Biochemist: The target is a PadR-like family transcriptional regulator from Actinomycetes, possibly just one domain of it, and the binder is a nanobody, numbered sequentially along its chain.

Target: MTGPLLDVLEVLLEHAGGREKPYGWVIMKAVGRSGPTVYGVLDRLEEWGWVTGTWEELSEDEGRPRRRCYEVTPTGRVRAEALLMQRNRPARGFTLFRSPVSDGAR

Starting nanobody: EVQLVESGGGLVQAGGSLRLSCVASGISYDVPHWAWYRQPPGNERDWVATIEFKHPDYADSVKGRFTVSRDNAKNTLYLQMNSLEPEDTATYYCWDMFEDIWGQGTLVTVSS

Predicted complex (target, then binder):
């Protein structure tokens, strides 16, 4: 497991359960790594079945490219949380007496 | 410095086919997100097709007729255009979304 893979998992878990699924550019910006690195990780996570990518729905009047949005699968959520705990990188937030602490660079 | 160069445009009869190529130079990695756009004469540039890593997507107007593909060993993006119609006449551009770099364009003219 590499640092980029762990960084992408953290970002995806932060968006899990949210109203919007992040697309690649959002993930890249949040992770602070290059496109080839981030998309290589996303492809590997899709192959593992931990992440699913789907094309956004656009209205007929929007002439821009559809963006591919990503979310963790139920299996991926369990696996990613376990992996991050093993690496001392637990998912954000949750204790009754603590606010989530984030590294603003991440 | 990344540069994109399109080729393969030309004059073709309606119902015909063309294959466009876009070669990326100045990079040492697979381009993760490539797109084809086209600009019909006197009109704005319209999205045609995208390939995100290995996942293609198409504008409704070309779905089923055009196929986008890539050859990573050659850093080349392709657009196979079949069943061409006069309204497909345009200058076709390739675009690297993350570098925000456009090619120079290649003209496709479809005669009726």
């Amino acid at each position: 497991m590499t640092g980029p893979l762990l960084d992408v998992l953290e970002v995806l878990l932060e968006h899990a359960g949210g109203r919007e699924k992040p697309y690649g550019w959002v993930i890249m910006k949040a992770v602070g790594r290059s496109g080839p690195t981030v998309y290589g990780v996303l492809d590997r996570l899709e192959e593992w079945g931990w992440v699913t990518g789907t094309w956004e729905e656009l209205s007929e009047d929007e002439g821009r490219p559809r963006r591919r949005c990503y979310e963790v699968t139920p299996t991926g959520r369990v696996r990613a949380e376990a992996l991050l705990m093993q690496r001392n990188r637990p998912a954000r937030g949750f204790t009754l007496f603590r606010s989530p602490v984030s590294d603003g660079a991440r | 410095e990344v540069q994109l160069v399109e080729s393969g445009g030309g004059l073709v009869q309606a119902g015909g086919s063309l294959r466009l190529s876009c070669v990326a130079s100045g990079i040492s990695y697979d381009v993760p997100h490539w797109a084809w756009y086209r600009q019909p004469p006197g009109n704005e540039r319209d999205w045609v097709a995208t390939i995100e890593f290995k996942h293609p997507d198409y504008a409704d107007s070309v779905k089923g007729r055009f196929t986008v593909s890539r050859d990573n060993a050659k850093n080349t993006l392709y657009l196979q255009m079949n069943s061409l119609e006069p309204e497909d006449t345009a200058t076709y551009y390739c675009w690297d979304m993350f570098e925000d770099i456009w090619g120079q364009g290649t003209l496709v003219t479809v005669s009726s």

Where is the site?

Structural biologist: It spans target helices bearing W25, M28, G35, P36, Y39 and D43, strands bearing W55, R68 and Y70, and a loop including P65 and R66. All structures and binding outcomes here are computed, not measured.

Biochemist: The first round makes P32I in the binder's CDR1 and M97K in CDR3. P32 rests on target Y39, while M97 has no consistent partner. What happens to binding?

Structural biologist: Predicted binding increases, making this the baseline. I32 covers target G35, P36 and Y39, and K97 grazes R67, though binder E52 loses contacts, including a hydrogen bond to Y70. Broader nonpolar coverage may help, but neither change is isolated.

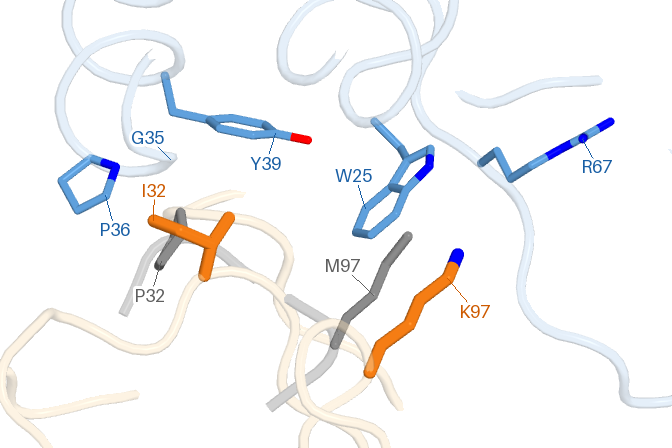
P32I and M97K with target G35, P36, Y39 and R67; old side chains are gray, new ones orange and target residues blue. These views use one predicted model apiece and draw its polar contacts as dashes; a bond that most other predictions lack is treated as absent in the text.

Biochemist: Binder F98, in CDR3, now lies against target W25 and M28. Does F98E weaken the interaction?

Structural biologist: No, the modelled interaction tightens, and E98 joins the baseline. The glutamate only brushes those residues, so the contacts don't explain the gain.

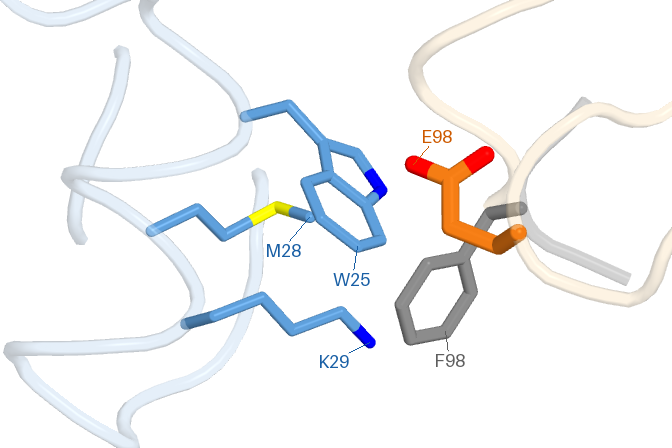
F98E with target W25, M28 and K29.

Biochemist: Take I32E with T50A and F53Y in CDR2. I32 covers target G35, P36 and Y39, T50 grazes P65, and F53 meets Y39 and D43. Gain or loss?

Structural biologist: A predicted loss. E32 and Y53 keep the same partners, and A50 settles against P65. A charge on the largely nonpolar patch under position 32 may be costly, though any of the changes could contribute.

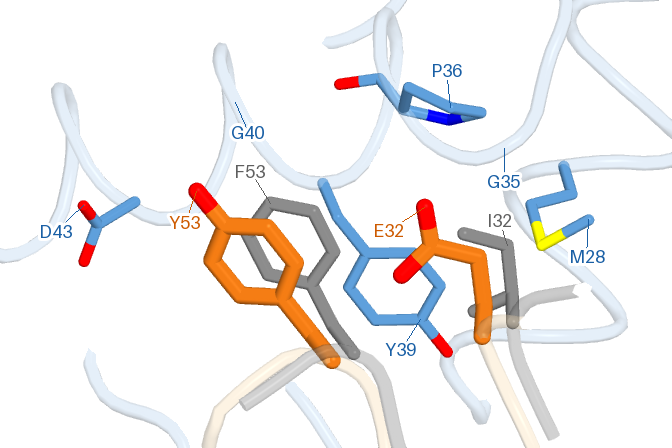
I32E and F53Y with target G35, P36, Y39 and D43.

Biochemist: Your verdict on F53D with E98F: tighter, looser or the same? F53 touches target Y39 and D43, while E98 skims W25 and M28.

Structural biologist: Much looser, by prediction. D53 keeps Y39 but sits near the like-charged D43, F98 returns to W25 and M28, and binder Y37 loses P65. Repulsion probably compounds the cost of undoing F98E.

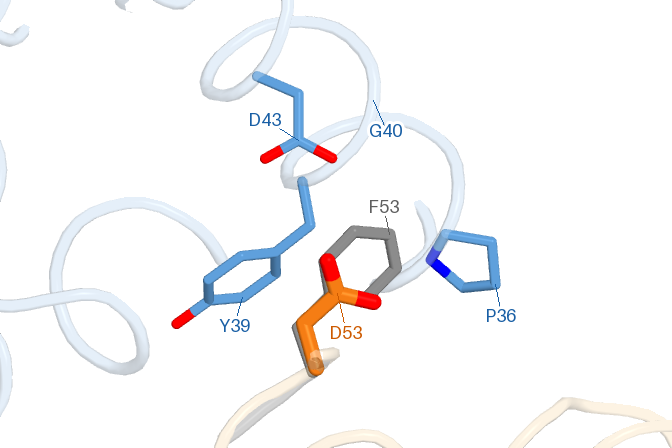
F53D with target Y39 and D43.

Biochemist: Binder H33, in CDR1, touches target W25 and hydrogen-bonds to Y39; P56, in CDR2, grazes W55. Does H33L with P56I leave binding intact?

Structural biologist: No, it impairs predicted binding. L33 meets M28 and Y39, without W25 or that hydrogen bond. I56 still only grazes W55, and binder E98 gains a hydrogen bond to G35's backbone. Losing a ring between aromatics may hurt, as might losing proline's rigidity.

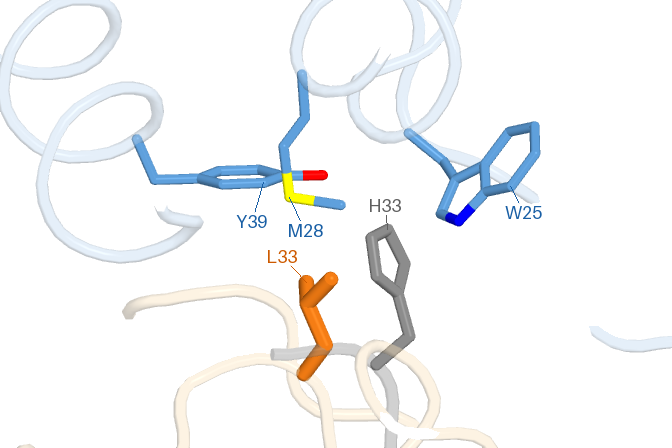
H33L with target W25, M28 and Y39.

Biochemist: With S28D, Y29S and H33F, all in CDR1, should we expect improvement? S28 and Y29 currently lack lasting contacts, while H33 engages target W25 and Y39.

Structural biologist: Yes, improvement is expected, and all three enter the baseline. F33 spans W25, M28 and Y39, S29 reaches P36, and D28 stays unengaged. Binder P56 gains a backbone hydrogen bond to W55. Phenylalanine plausibly suits this hydrophobic cluster even without histidine's hydrogen bond, but the credit is shared.

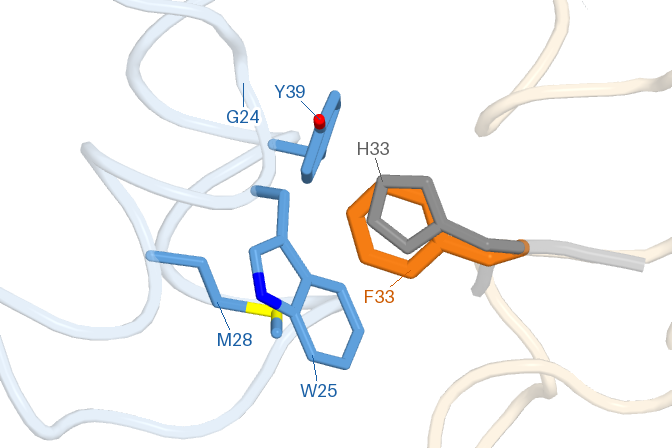
H33F with target W25, M28 and Y39.

Biochemist: Binder Y58, in CDR2, hydrogen-bonds through its backbone to target R66. What does Y58R do?

Structural biologist: Predicted binding stays put, and so does the baseline. R58 keeps that bond, which presumably needs no particular side chain. Binder P56 loses its bond to W55, while K63 no longer sits near the like-charged R66.

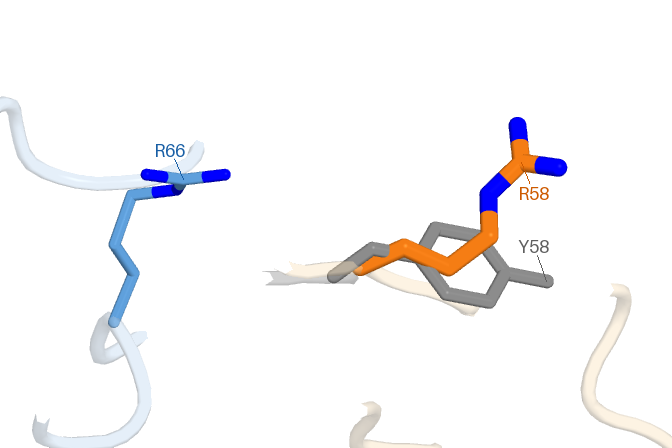
Y58R with target R66.

Biochemist: Does Y58F, at that same backbone contact, weaken the interaction?

Structural biologist: No, it is essentially unaffected in the prediction. F58 retains the bond to target R66, so the hydroxyl seems dispensable. The baseline keeps tyrosine.

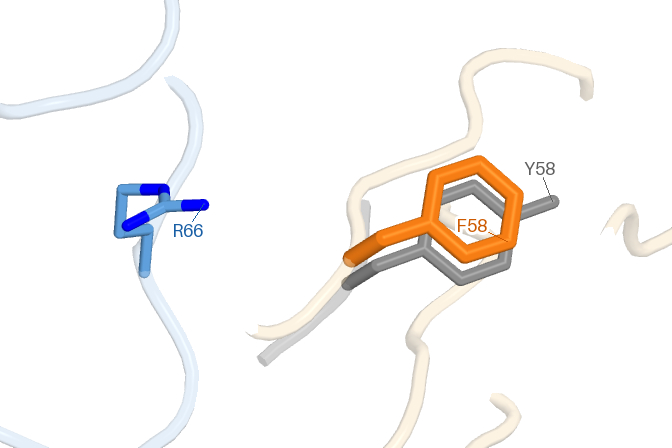
Y58F with target R66.

Biochemist: Binder E52, in CDR2, hydrogen-bonds to target Y39 and lies against R68; K97 now touches W25. Is E52R with K97Y a gain or a loss?

Structural biologist: A large predicted loss. R52 leaves Y39 and R68 for W55 and the backbone of R66, while Y97 finds no stable partner. Binder F33 also loses W25. Reversing the charge beside an arginine is a likely cause, though not separable from K97Y.

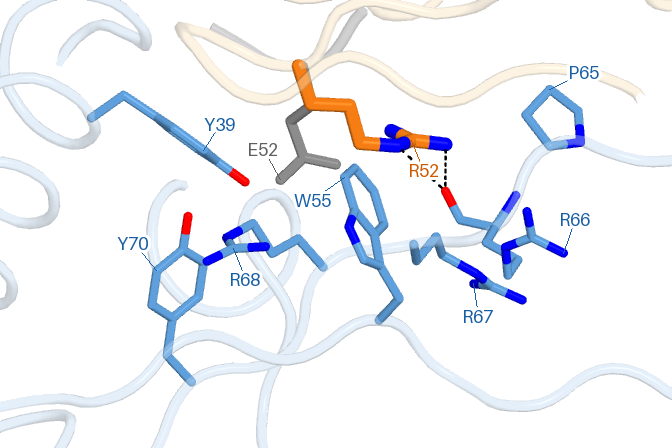
E52R with target Y39, W55, R66 and R68.

Biochemist: F53K replaces the ring lying against target Y39 and D43. Tighter, looser or the same?

Structural biologist: Looser, as modelled. K53 keeps Y39 and forms a salt bridge with D43, but binder K54 loses its own bridge there. Adjacent lysines may be competing for one acid, though that trade doesn't fully explain the decline.

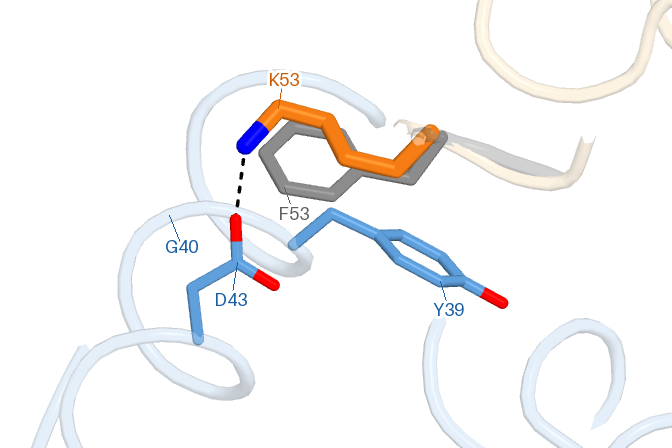
F53K with target Y39 and D43.

Biochemist: Do D30T, D57Q and E98G together leave binding intact? D30, in CDR1, grazes target P36. D57, in CDR2, touches W55 and salt-bridges to R66. E98 now rests against W25 and M28.

Structural biologist: No, predicted binding suffers. Q57 touches W55, P65 and R66, trading the salt bridge for a hydrogen bond to R66's backbone. T30 still grazes P36, G98 only skims W25, and binder P56 and Y58 lose their backbone bonds. The missing charge pair may matter, among several losses.

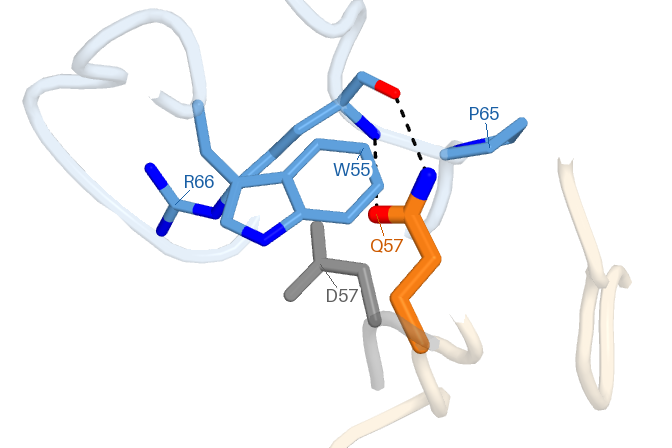
D57Q with target W55, P65 and R66.

Biochemist: Should F53G with Y58R improve the binder? F53 contacts target Y39 and D43, and Y58's backbone holds R66.

Structural biologist: No, expect no meaningful change; the baseline stands. G53 scarcely reaches Y39, and R58 keeps the backbone bond. Other binder residues may compensate: K54 leans on D43, H55 hydrogen-bonds to E46, and D60 salt-bridges to R66.

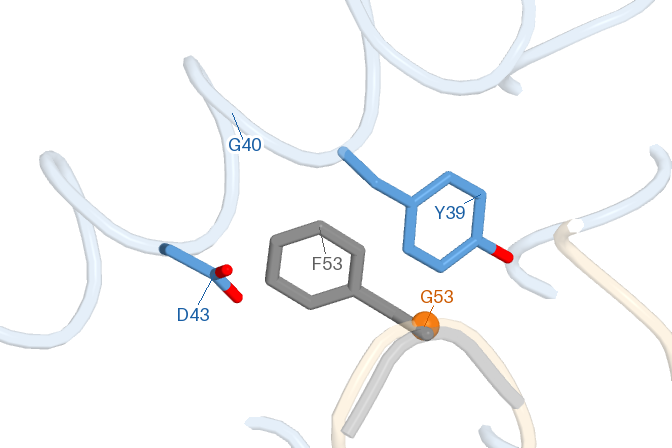
F53G and nearby target Y39, G40 and D43.

Biochemist: What happens with F53G alone, removing the ring from target Y39 and D43?

Structural biologist: Computed binding holds about level, leaving the baseline unchanged. G53 just brushes Y39, and binder K54 touches D43 without its salt bridge. Apparently neither ring nor bridge is essential, so the lysine variant's trouble may lie in the charge it adds.

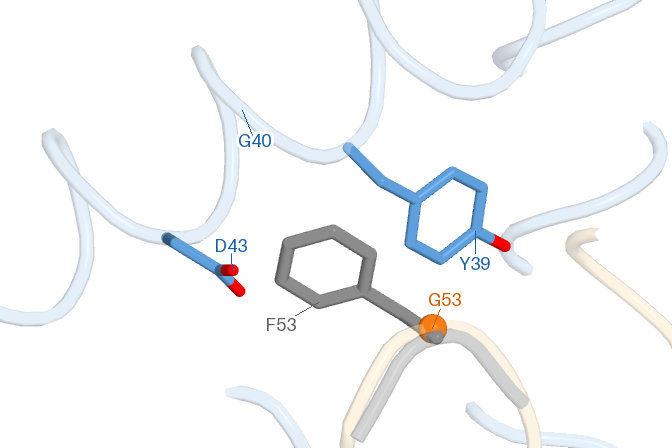
F53G with target Y39, G40 and D43.

Biochemist: Does E52V weaken the interaction? The glutamate hydrogen-bonds to target Y39 and contacts R68.

Structural biologist: Yes, the predicted interaction weakens. V52 touches Y39 and W55 but gives up the hydrogen bond and R68. This isolated change suggests that nonpolar contact cannot replace the carboxylate here.

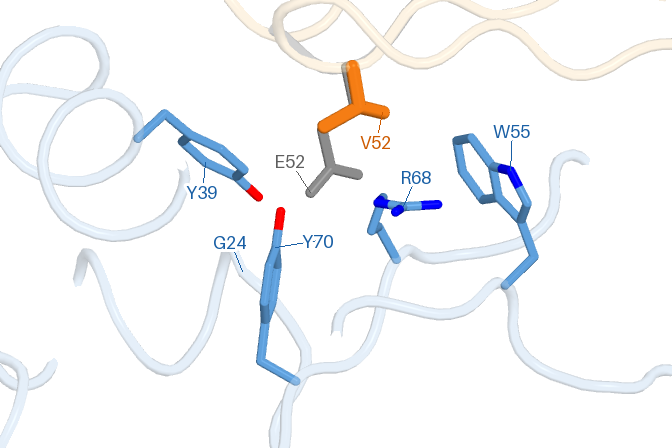
E52V with target Y39, W55 and R68.

Biochemist: Consider F33L, E52D and P56Y. F33 spans target W25, M28 and Y39, E52 engages Y39 and R68, and P56's backbone bonds to W55. Gain or loss?

Structural biologist: A large loss is predicted. L33 lacks M28, D52 makes only glancing contacts, and Y56 skims W55 without the bond. Binder W47 also loses R64, and E98 loses W25. Aspartate keeps the charge but may be too short, although the other changes cloud that reading.

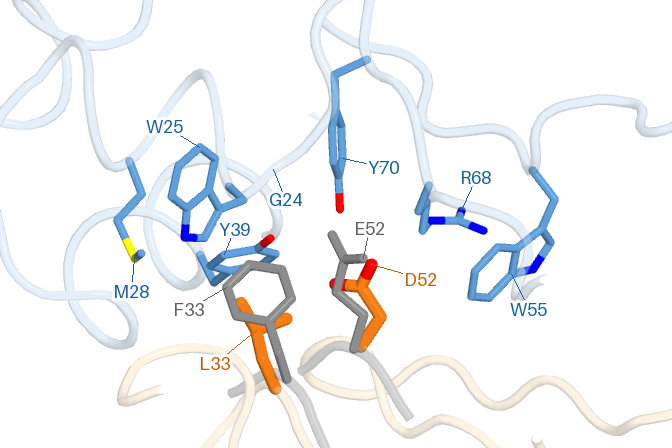
E52D and F33L with target W25, M28, Y39, W55 and R68.

Biochemist: Your verdict on F53Y, P56L and E98K? F53 meets target Y39 and D43, P56 bonds to W55, and E98 touches W25 and M28.

Structural biologist: Looser, in the prediction. Y53 keeps only Y39, K98 only W25, and L56 merely brushes W55. Binder S29 loses P36. Each proline replacement has accompanied a decline, perhaps by altering CDR2's shape, but none comes alone.

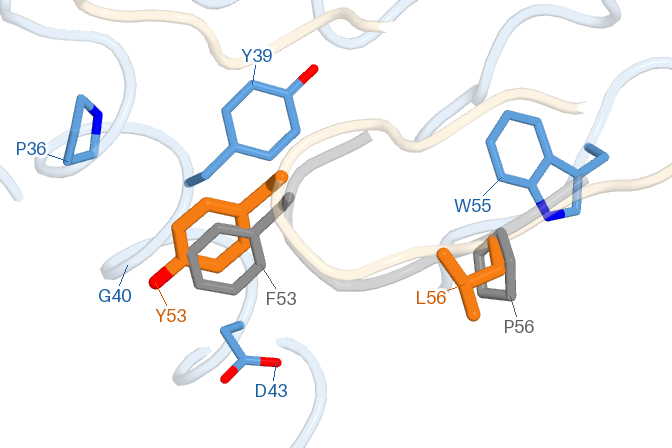
F53Y and P56L with target Y39, D43 and W55.

Biochemist: Does F53G with K97M leave binding intact? F53 lies against target Y39 and D43, and K97 against W25.

Structural biologist: Yes, predicted binding is essentially untouched, and the baseline stays. G53 grazes Y39 and M97 meets P65. Binder E52 adds contacts with W55 and R68's backbone, while K54's bridge and P56's bond disappear. Since F53G alone is neutral, lysine at 97 seems optional.

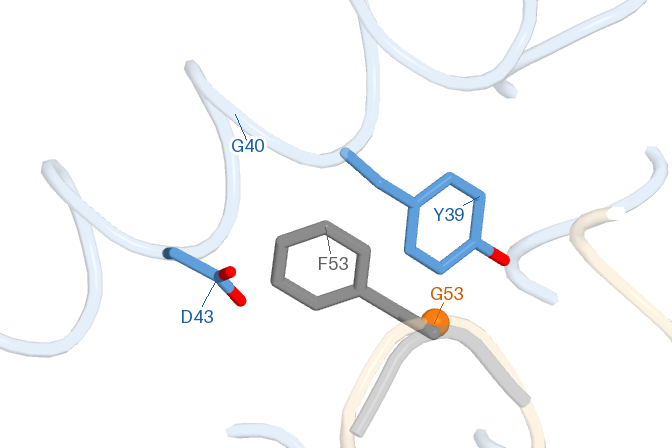
F53G beside target Y39 and D43.

Biochemist: I32 covers target G35, P36 and Y39. Should we expect I32G to improve the binder?

Structural biologist: No, expect a steep decline. G32 holds no lasting contact, binder S29 loses P36, and P56 loses its bond to W55. Isoleucine probably supplies a nonpolar anchor, and glycine may also loosen CDR1.

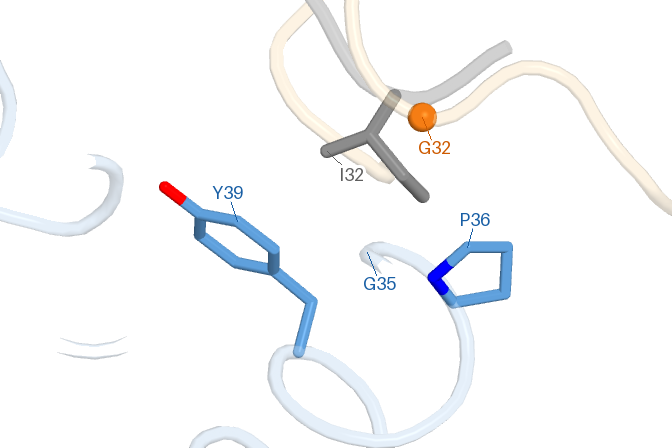
I32G with target G35, P36 and Y39.

Biochemist: Which design comes out best overall?

Structural biologist: The baseline carrying S28D, Y29S, P32I, H33F, M97K and F98E. It is predicted to bind far better than the start, with moderate confidence in the modelled interface.

Final nanobody: EVQLVESGGGLVQAGGSLRLSCVASGIDSDVIFWAWYRQPPGNERDWVATIEFKHPDYADSVKGRFTVSRDNAKNTLYLQMNSLEPEDTATYYCWDKEEDIWGQGTLVTVSS

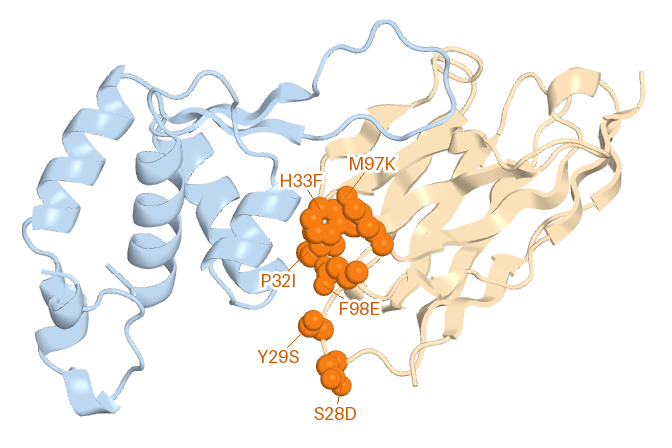
The final complex, with the target pale blue, the binder pale orange and side chains that differ from the start as orange spheres.

Biochemist: So what does this target want from a binder?

Structural biologist: The predictions favor hydrophobic coverage of its helices: isoleucine at binder position 32 over target G35, P36 and Y39, and phenylalanine at 33 across W25, M28 and Y39. They also favor glutamate at 52, between Y39 and R68, and glutamate over phenylalanine at 98. The cases for F33, P56 beside target W55, and D57 paired with R66 rest only on combined changes.

Position 58 contributes through its backbone and tolerates arginine or phenylalanine, 53 accepts glycine, and 97 appears to accept methionine. The predictions argue against stripping the side chain from 32, replacing the glutamate at 52, or putting lysine at 53, and more tentatively against acids at 32 or 53.